The target is the host attachment protein from Azospirillaceae, possibly a single domain of it.

Target sequence: MNKRGTIWFVLADGGRTRILQRRSSDHRHFEVVIDEKSAEVQTPGHDLVSDRPGRSYESASPSRHAVDGKADPHEAAKLRFEVAIAELVNRAAAQGLFDTLVLVAPPRVLGDIRQALSAQARERLIVEEGKDLLGLPEQMLIKRLTSLLRR

Starting minibinder: QSLEEILREVENGSEQEILSALFIVFFKYHAERAEREERGERGGEEREEREFERVVERFEELLDRHLAARQ

None of these binders was made or assayed, so every structure and binding effect is a prediction.

The first mutant, Phe26Ile + Leu67Arg, is predicted to improve binding. On the binder's second helix, Ile26 keeps the phenylalanine's contacts with target Ala84, Glu87 and Leu88 but no longer reaches Arg91, suggesting that this helical surface needs no aromatic ring here. On the third helix, Arg67 lies against target Leu97 as the leucine did. Either mutation could be responsible, and both enter the working design.

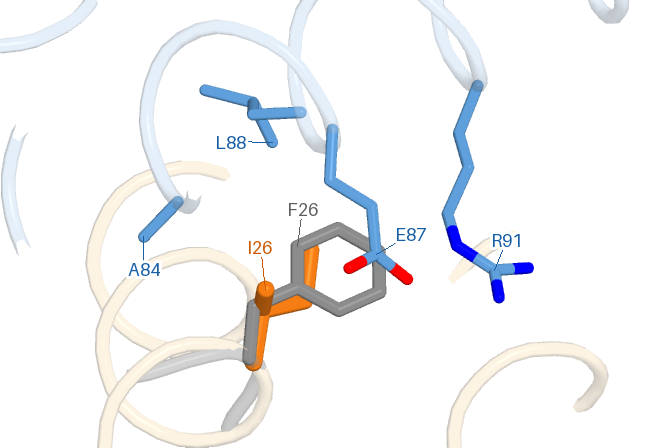
Phe26Ile beside target Ala84, Glu87, Leu88 and Arg91, with the old side chain gray, the new one orange and target residues blue. The close-ups each come from a single predicted structure, whose polar contacts are dashed; some don't hold up in repeat predictions, and the text doesn't count them.

Leu19Lys + Ala21Asn + Phe27Leu + Glu60Asp is predicted to be severely damaging. No reliable binding arrangement emerges, so only the old contacts offer clues. Binder Leu19 rested on target Trp8, Val33 and Ile34, a hydrophobic patch where a lysine charge would plausibly be costly. However, Phe27 and Glu60 also touched the target, and Ala21 did so marginally, so the blame cannot be assigned.

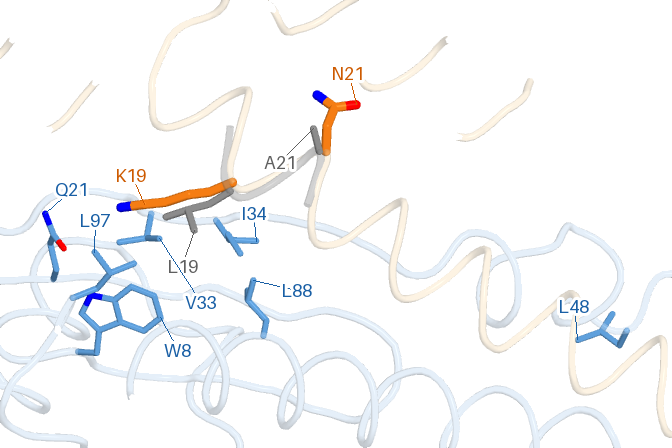
Leu19Lys + Ala21Asn, with target residues including Trp8, Val33, Ile34 and Leu48.

Leu19Ile + Ala31Arg is predicted to impair binding. The binder moves, and Ile19 meets target Leu97 in place of Trp8, Val33 and Ile34. Arg31 only grazes target Glu36, much as the alanine grazed Arg80. The displacement may explain the loss, but it cannot be traced to either side chain alone.

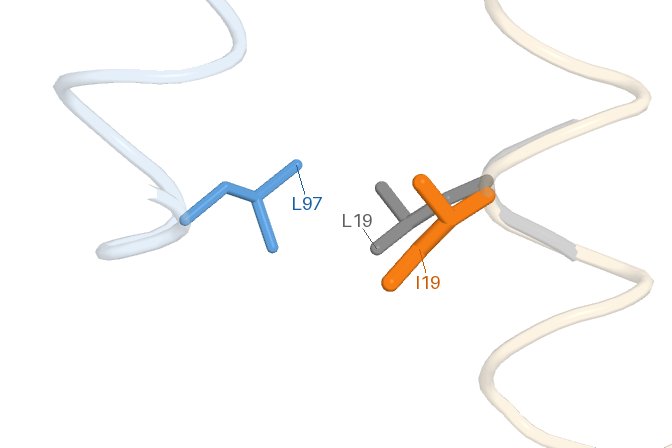
Leu19Ile near target Leu97, with the old binder superimposed on the new pose.

For His30Arg + Ala31Arg, the predicted effect is strongly deleterious. Binder His30 donated or accepted a hydrogen bond at target Glu87, while Ala31 sat at the fringe of Arg80. The mutant has no dependable docked structure, and the old contacts do not explain why, since arginine could in principle pair with Glu87.

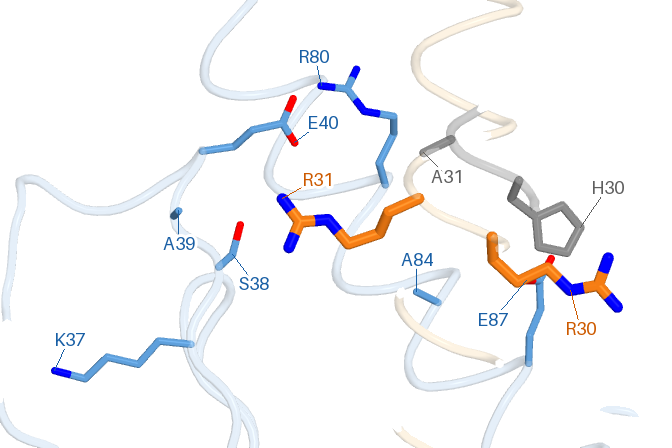
His30Arg + Ala31Arg, with target residues including Glu40, Arg80, Ala84 and Glu87.

Glu15Ile + Phe52Arg is predicted to be damaging. Ile15 gives up the glutamate's hydrogen bond to target Gln21. On the binder's third helix, Phe52 only brushed target Glu87 and Arg91. Arg52 forms a salt bridge with the former but brings its charge close to the latter, which may cancel the benefit. The binder also settles a little differently.

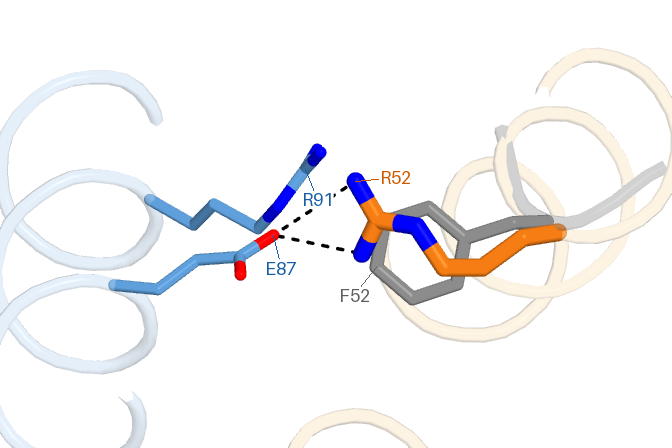
Phe52Arg with target Glu87 and Arg91.

Ile26Thr + Phe27Ile is also predicted to impair binding. The smaller, polar Thr26 retains target Ala84 and Glu87 but loses Leu88. Phe27 spanned target Val41, Gln42, Arg80, Phe81 and Ala84, whereas Ile27 reaches only Phe81 as the binder repositions. Poorer hydrophobic coverage of the target helix is a reasonable explanation.

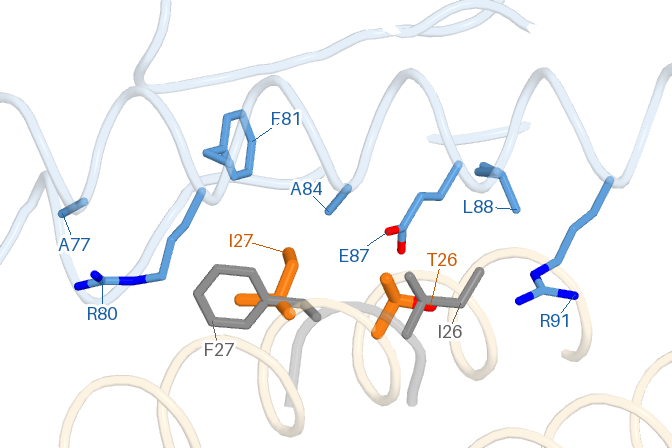
Ile26Thr + Phe27Ile facing target Arg80, Phe81, Ala84, Glu87 and Leu88.

The prediction for Ala21Phe + Ala34Gln is deleterious. Gln34 turns a glancing contact with target Arg80 into packing and a hydrogen bond. Phe21 finds no lasting partner, where the alanine just reached target Leu48. The contacts do not account for the decline, and they show that an added hydrogen bond does not ensure a better mutant.

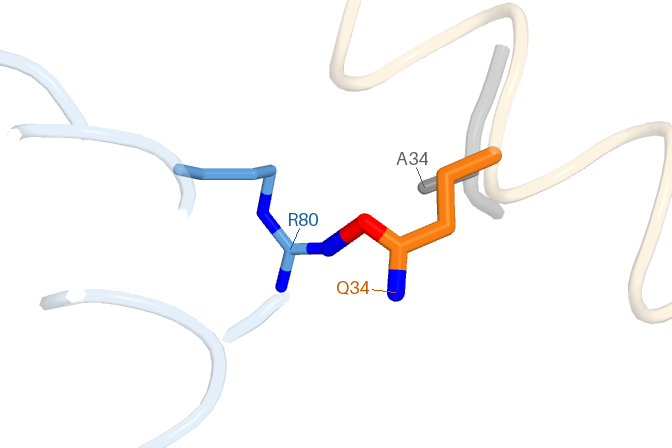
Ala34Gln next to target Arg80.

Phe27Leu + Phe52Tyr is predicted to be advantageous. Leu27 covers less than the phenylalanine but holds both target Phe81 and Ala84, the second of which isoleucine missed. Tyr52 hydrogen-bonds to target Glu87 without placing a positive charge near Arg91. The binder adjusts so that its Phe23 gains target Thr17 and Ile34, although this also happened with Ile26Thr + Phe27Ile and cannot be the whole explanation. Both mutations join the working design.

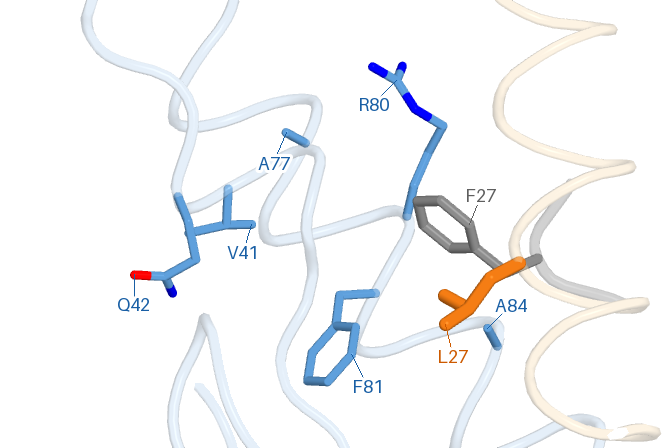
Phe27Leu with target residues including Val41, Gln42, Arg80, Phe81 and Ala84.

Glu15Pro + Ala34Trp + Tyr52Phe + Glu60Met is predicted to be neutral. Pro15 loses a marginal contact with target Gln21, while Trp34 extends beyond Arg80 to target Pro73 and Ala76. Phe52 and Met60 replace polar bonds to target Glu87, Arg91 and Gln95 with simple packing, and binder Glu53 takes up a salt bridge to Arg91. Gains and losses may balance, and the working design is unchanged.

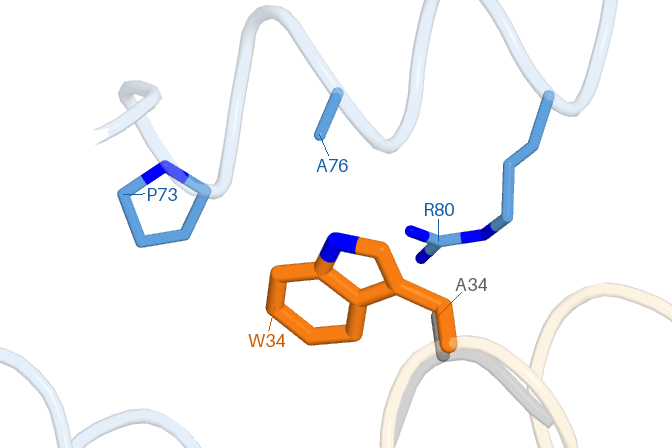
Ala34Trp with target Pro73, Ala76 and Arg80.

Ala31Pro + Tyr52Val is predicted to impair binding severely. Pro31 presses on target Arg80, which the alanine only skimmed, but proline lacks a backbone amide hydrogen and may distort the second helix. Val52 no longer engages target Glu87, and binder His30 loses its hydrogen bond to that residue too. Both helix strain and the loss of partners for Glu87 are plausible causes.

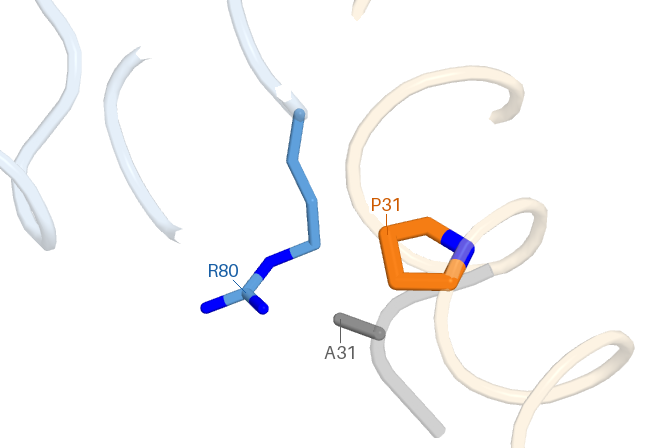
Ala31Pro near target Arg80, with the old binder overlaid on the new pose.

Gln16Lys + Leu19Ile + Ser20Gln + His30Arg is predicted to be beneficial. Where Gln16 and Ser20 made only faint contact, Lys16 forms a salt bridge with target Glu31 and lies along Val33, and Gln20 hydrogen-bonds to the Val33 backbone and rests on Ile34. Leu19 had been left touching just Val33, but Ile19 adds target Trp8, Ile34 and Leu97. Arg30 replaces the histidine's hydrogen bond to target Glu87 with a salt bridge and also meets Ala84.

A fuller grip on the target's strands probably helps, though no mutation is isolated. Ile19 and Arg30 each appeared earlier in a poorer mutant, so their effects seem to depend on the surrounding sequence. All four are carried into the working design.

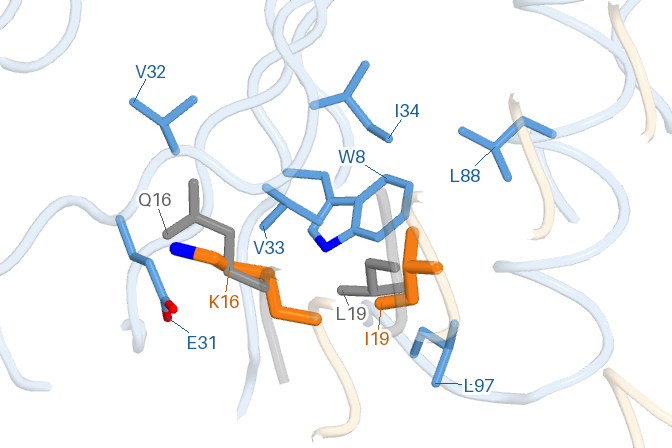
Gln16Lys + Leu19Ile with target residues including Trp8, Glu31, Val33, Ile34 and Leu97.

Ile24Arg + Ala31Arg is predicted to be tolerated, without a gain. Arg24 stays at the edge of target Glu36, like the isoleucine, and Arg31 reaches target Glu40, where the alanine had no partner. Arginines at binder positions 30 and 31 coexist here, so the earlier result for that pair reflects no general incompatibility. Neither mutation is kept.

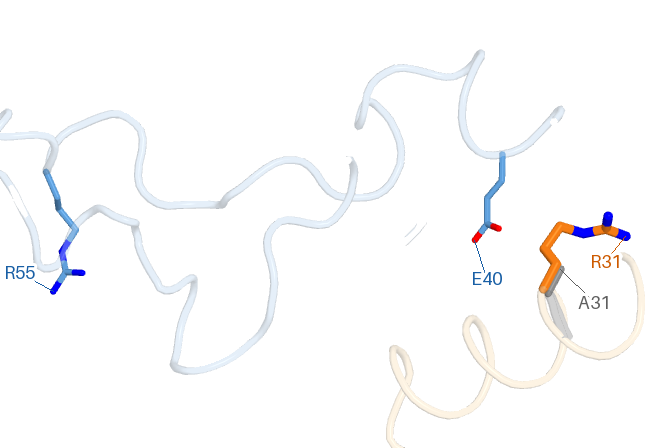
Ala31Arg with target Glu40 and Arg55.

Glu45Leu + Glu48Asp is predicted to leave binding essentially unchanged. Both positions are on the binder's third helix and make no sustained contact with the target before or after, which fits the lack of effect. The working design stands.

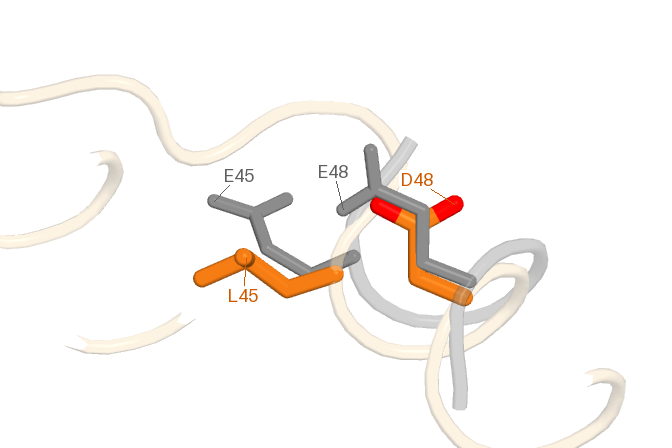
Glu45Leu + Glu48Asp, with no target residue near enough to be drawn.

Lys16Phe + Ile24Tyr + Arg39Met + Glu60Lys is predicted to be highly damaging. The binder docks in another way, with Phe16 against target Arg80 and Ala84 and Lys60 paired with target Glu36. Tyr24 and Met39 have no stable partners. The salt bridges from Lys16 to target Glu31 and from Glu60 to target Arg91 are both gone. Losing these anchors, and reversing the charge that faced Arg91, may drive the rearrangement.

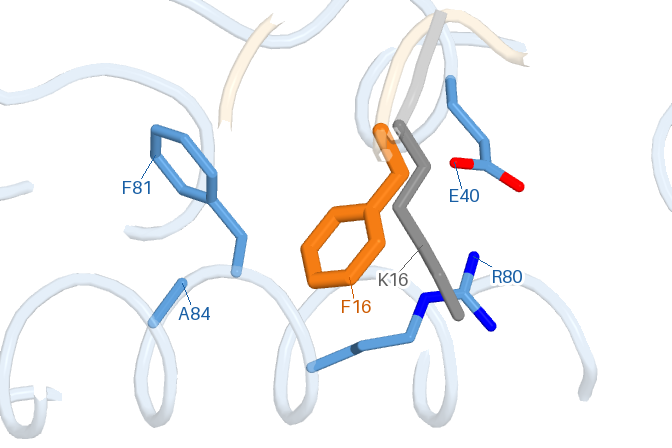
Lys16Phe with target Glu40, Arg80, Phe81 and Ala84, the old binder superimposed on the new pose.

A strongly deleterious effect is likewise predicted for Ile26Glu + Leu27Phe + Ala34Gly + Glu60Lys. Again the binding mode changes. Glu26 leaves the surface around target Ala84 and Leu88 to pair with Arg91, and Phe27 moves into the site that binder Phe23 occupied. Gly34 loses target Arg80, and Lys60 loses Arg91 and Gln95. A charge at the hydrophobic position 26 and the repeated reversal at 60 are likely contributors, and glycine may also loosen the helix.

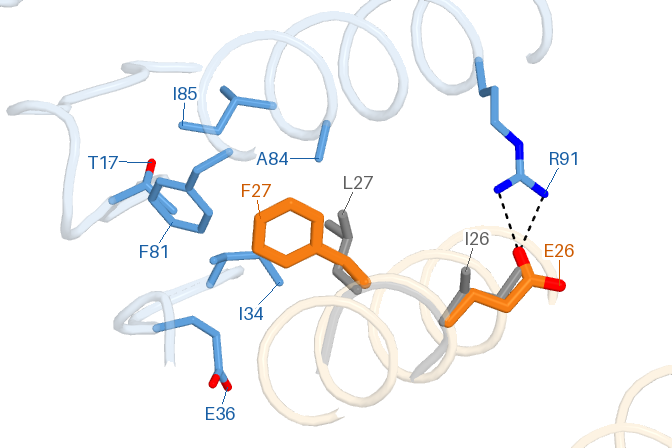
Ile26Glu + Leu27Phe with target residues including Ile34, Phe81, Ile85 and Arg91, the old binder overlaid on the new pose.

Ile24Arg + Phe59Met is predicted to be neutral. This time Arg24 converts the isoleucine's slight contact with target Glu36 into a salt bridge, while binder position 59 stays clear of the target. An ion pair at the rim may be too exposed to water to add much. The mutant is not adopted.

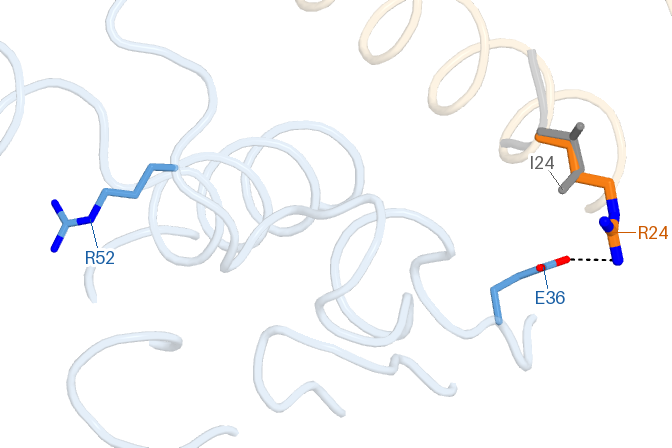
Ile24Arg with target Glu36 and Arg52.

Ile24Arg + Ala68Arg is predicted to be tolerated but no better. Arg24 merely brushes target Glu36, and neither residue at binder position 68 engages the target. The salt bridge appears in only one of the Arg24 mutants, suggesting that it is weak, and the working design stays as it is.

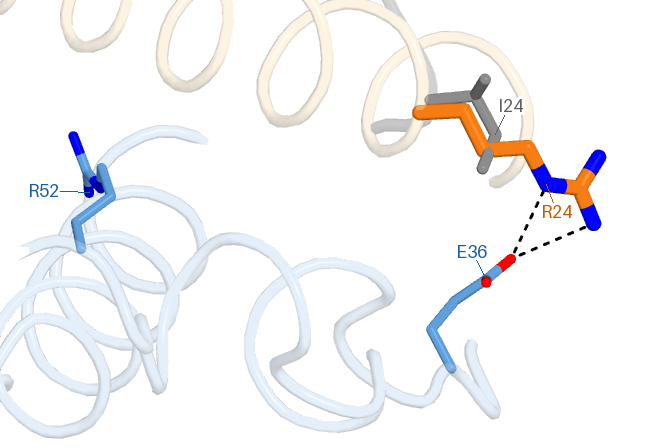
Ile24Arg in this mutant, beside target Glu36 and Arg52.

The best design is therefore the one carrying Gln16Lys + Leu19Ile + Ser20Gln + Phe26Ile + Phe27Leu + His30Arg + Phe52Tyr + Leu67Arg. It has a confidently modelled interface and is predicted to bind far better than the starting minibinder.

Final sequence: QSLEEILREVENGSEKEIIQALFIVILKYRAERAEREERGERGGEEREEREYERVVERFEELLDRHRAARQ

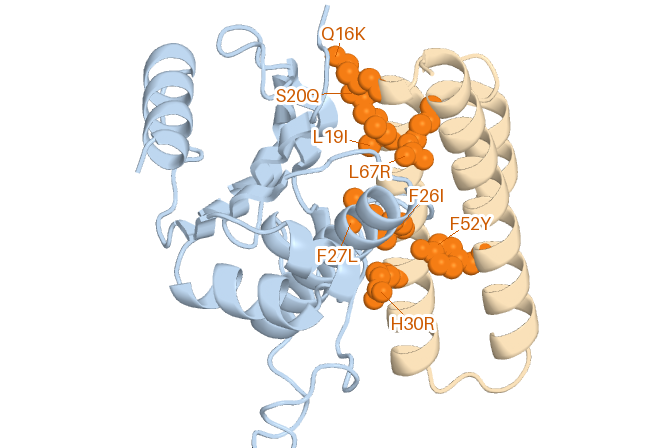
The final complex, with the target pale blue, the binder pale orange and side chains that differ from the start as orange spheres.

The predictions favor a binder whose second helix lays a hydrophobic stripe between the target's strands and its helix. Ile19 covers target Trp8, Val33, Ile34 and Leu97. Phe23, which was never varied, sits centrally among target Thr17, Ile34, Glu36, Phe81, Ala84, Ile85 and Leu88. Leu22, Ile26 and Leu27 complete the cover of target Phe81, Ala84 and Leu88, with medium-sized aliphatic side chains sufficing.

Around that stripe, the predictions favor polar groups matched to the target: Lys16 for Glu31, Gln20 for the Val33 backbone, Arg30 and Tyr52 for Glu87, and Glu53 and Glu60 for Arg91. Phenylalanine at 52 and methionine at 60 appear acceptable in one combination. Mutations at binder positions 24, 45, 48, 59 and 68 offer no predicted gain.

The features to avoid are a charge at binder position 19, a polar or charged residue at 26, lysine at 60, proline or glycine in the latter part of the second helix, and combinations that strip target Glu87 of its partners. Each comes from mutants with several changes, so these cautions remain inferences about what the predictions disfavor.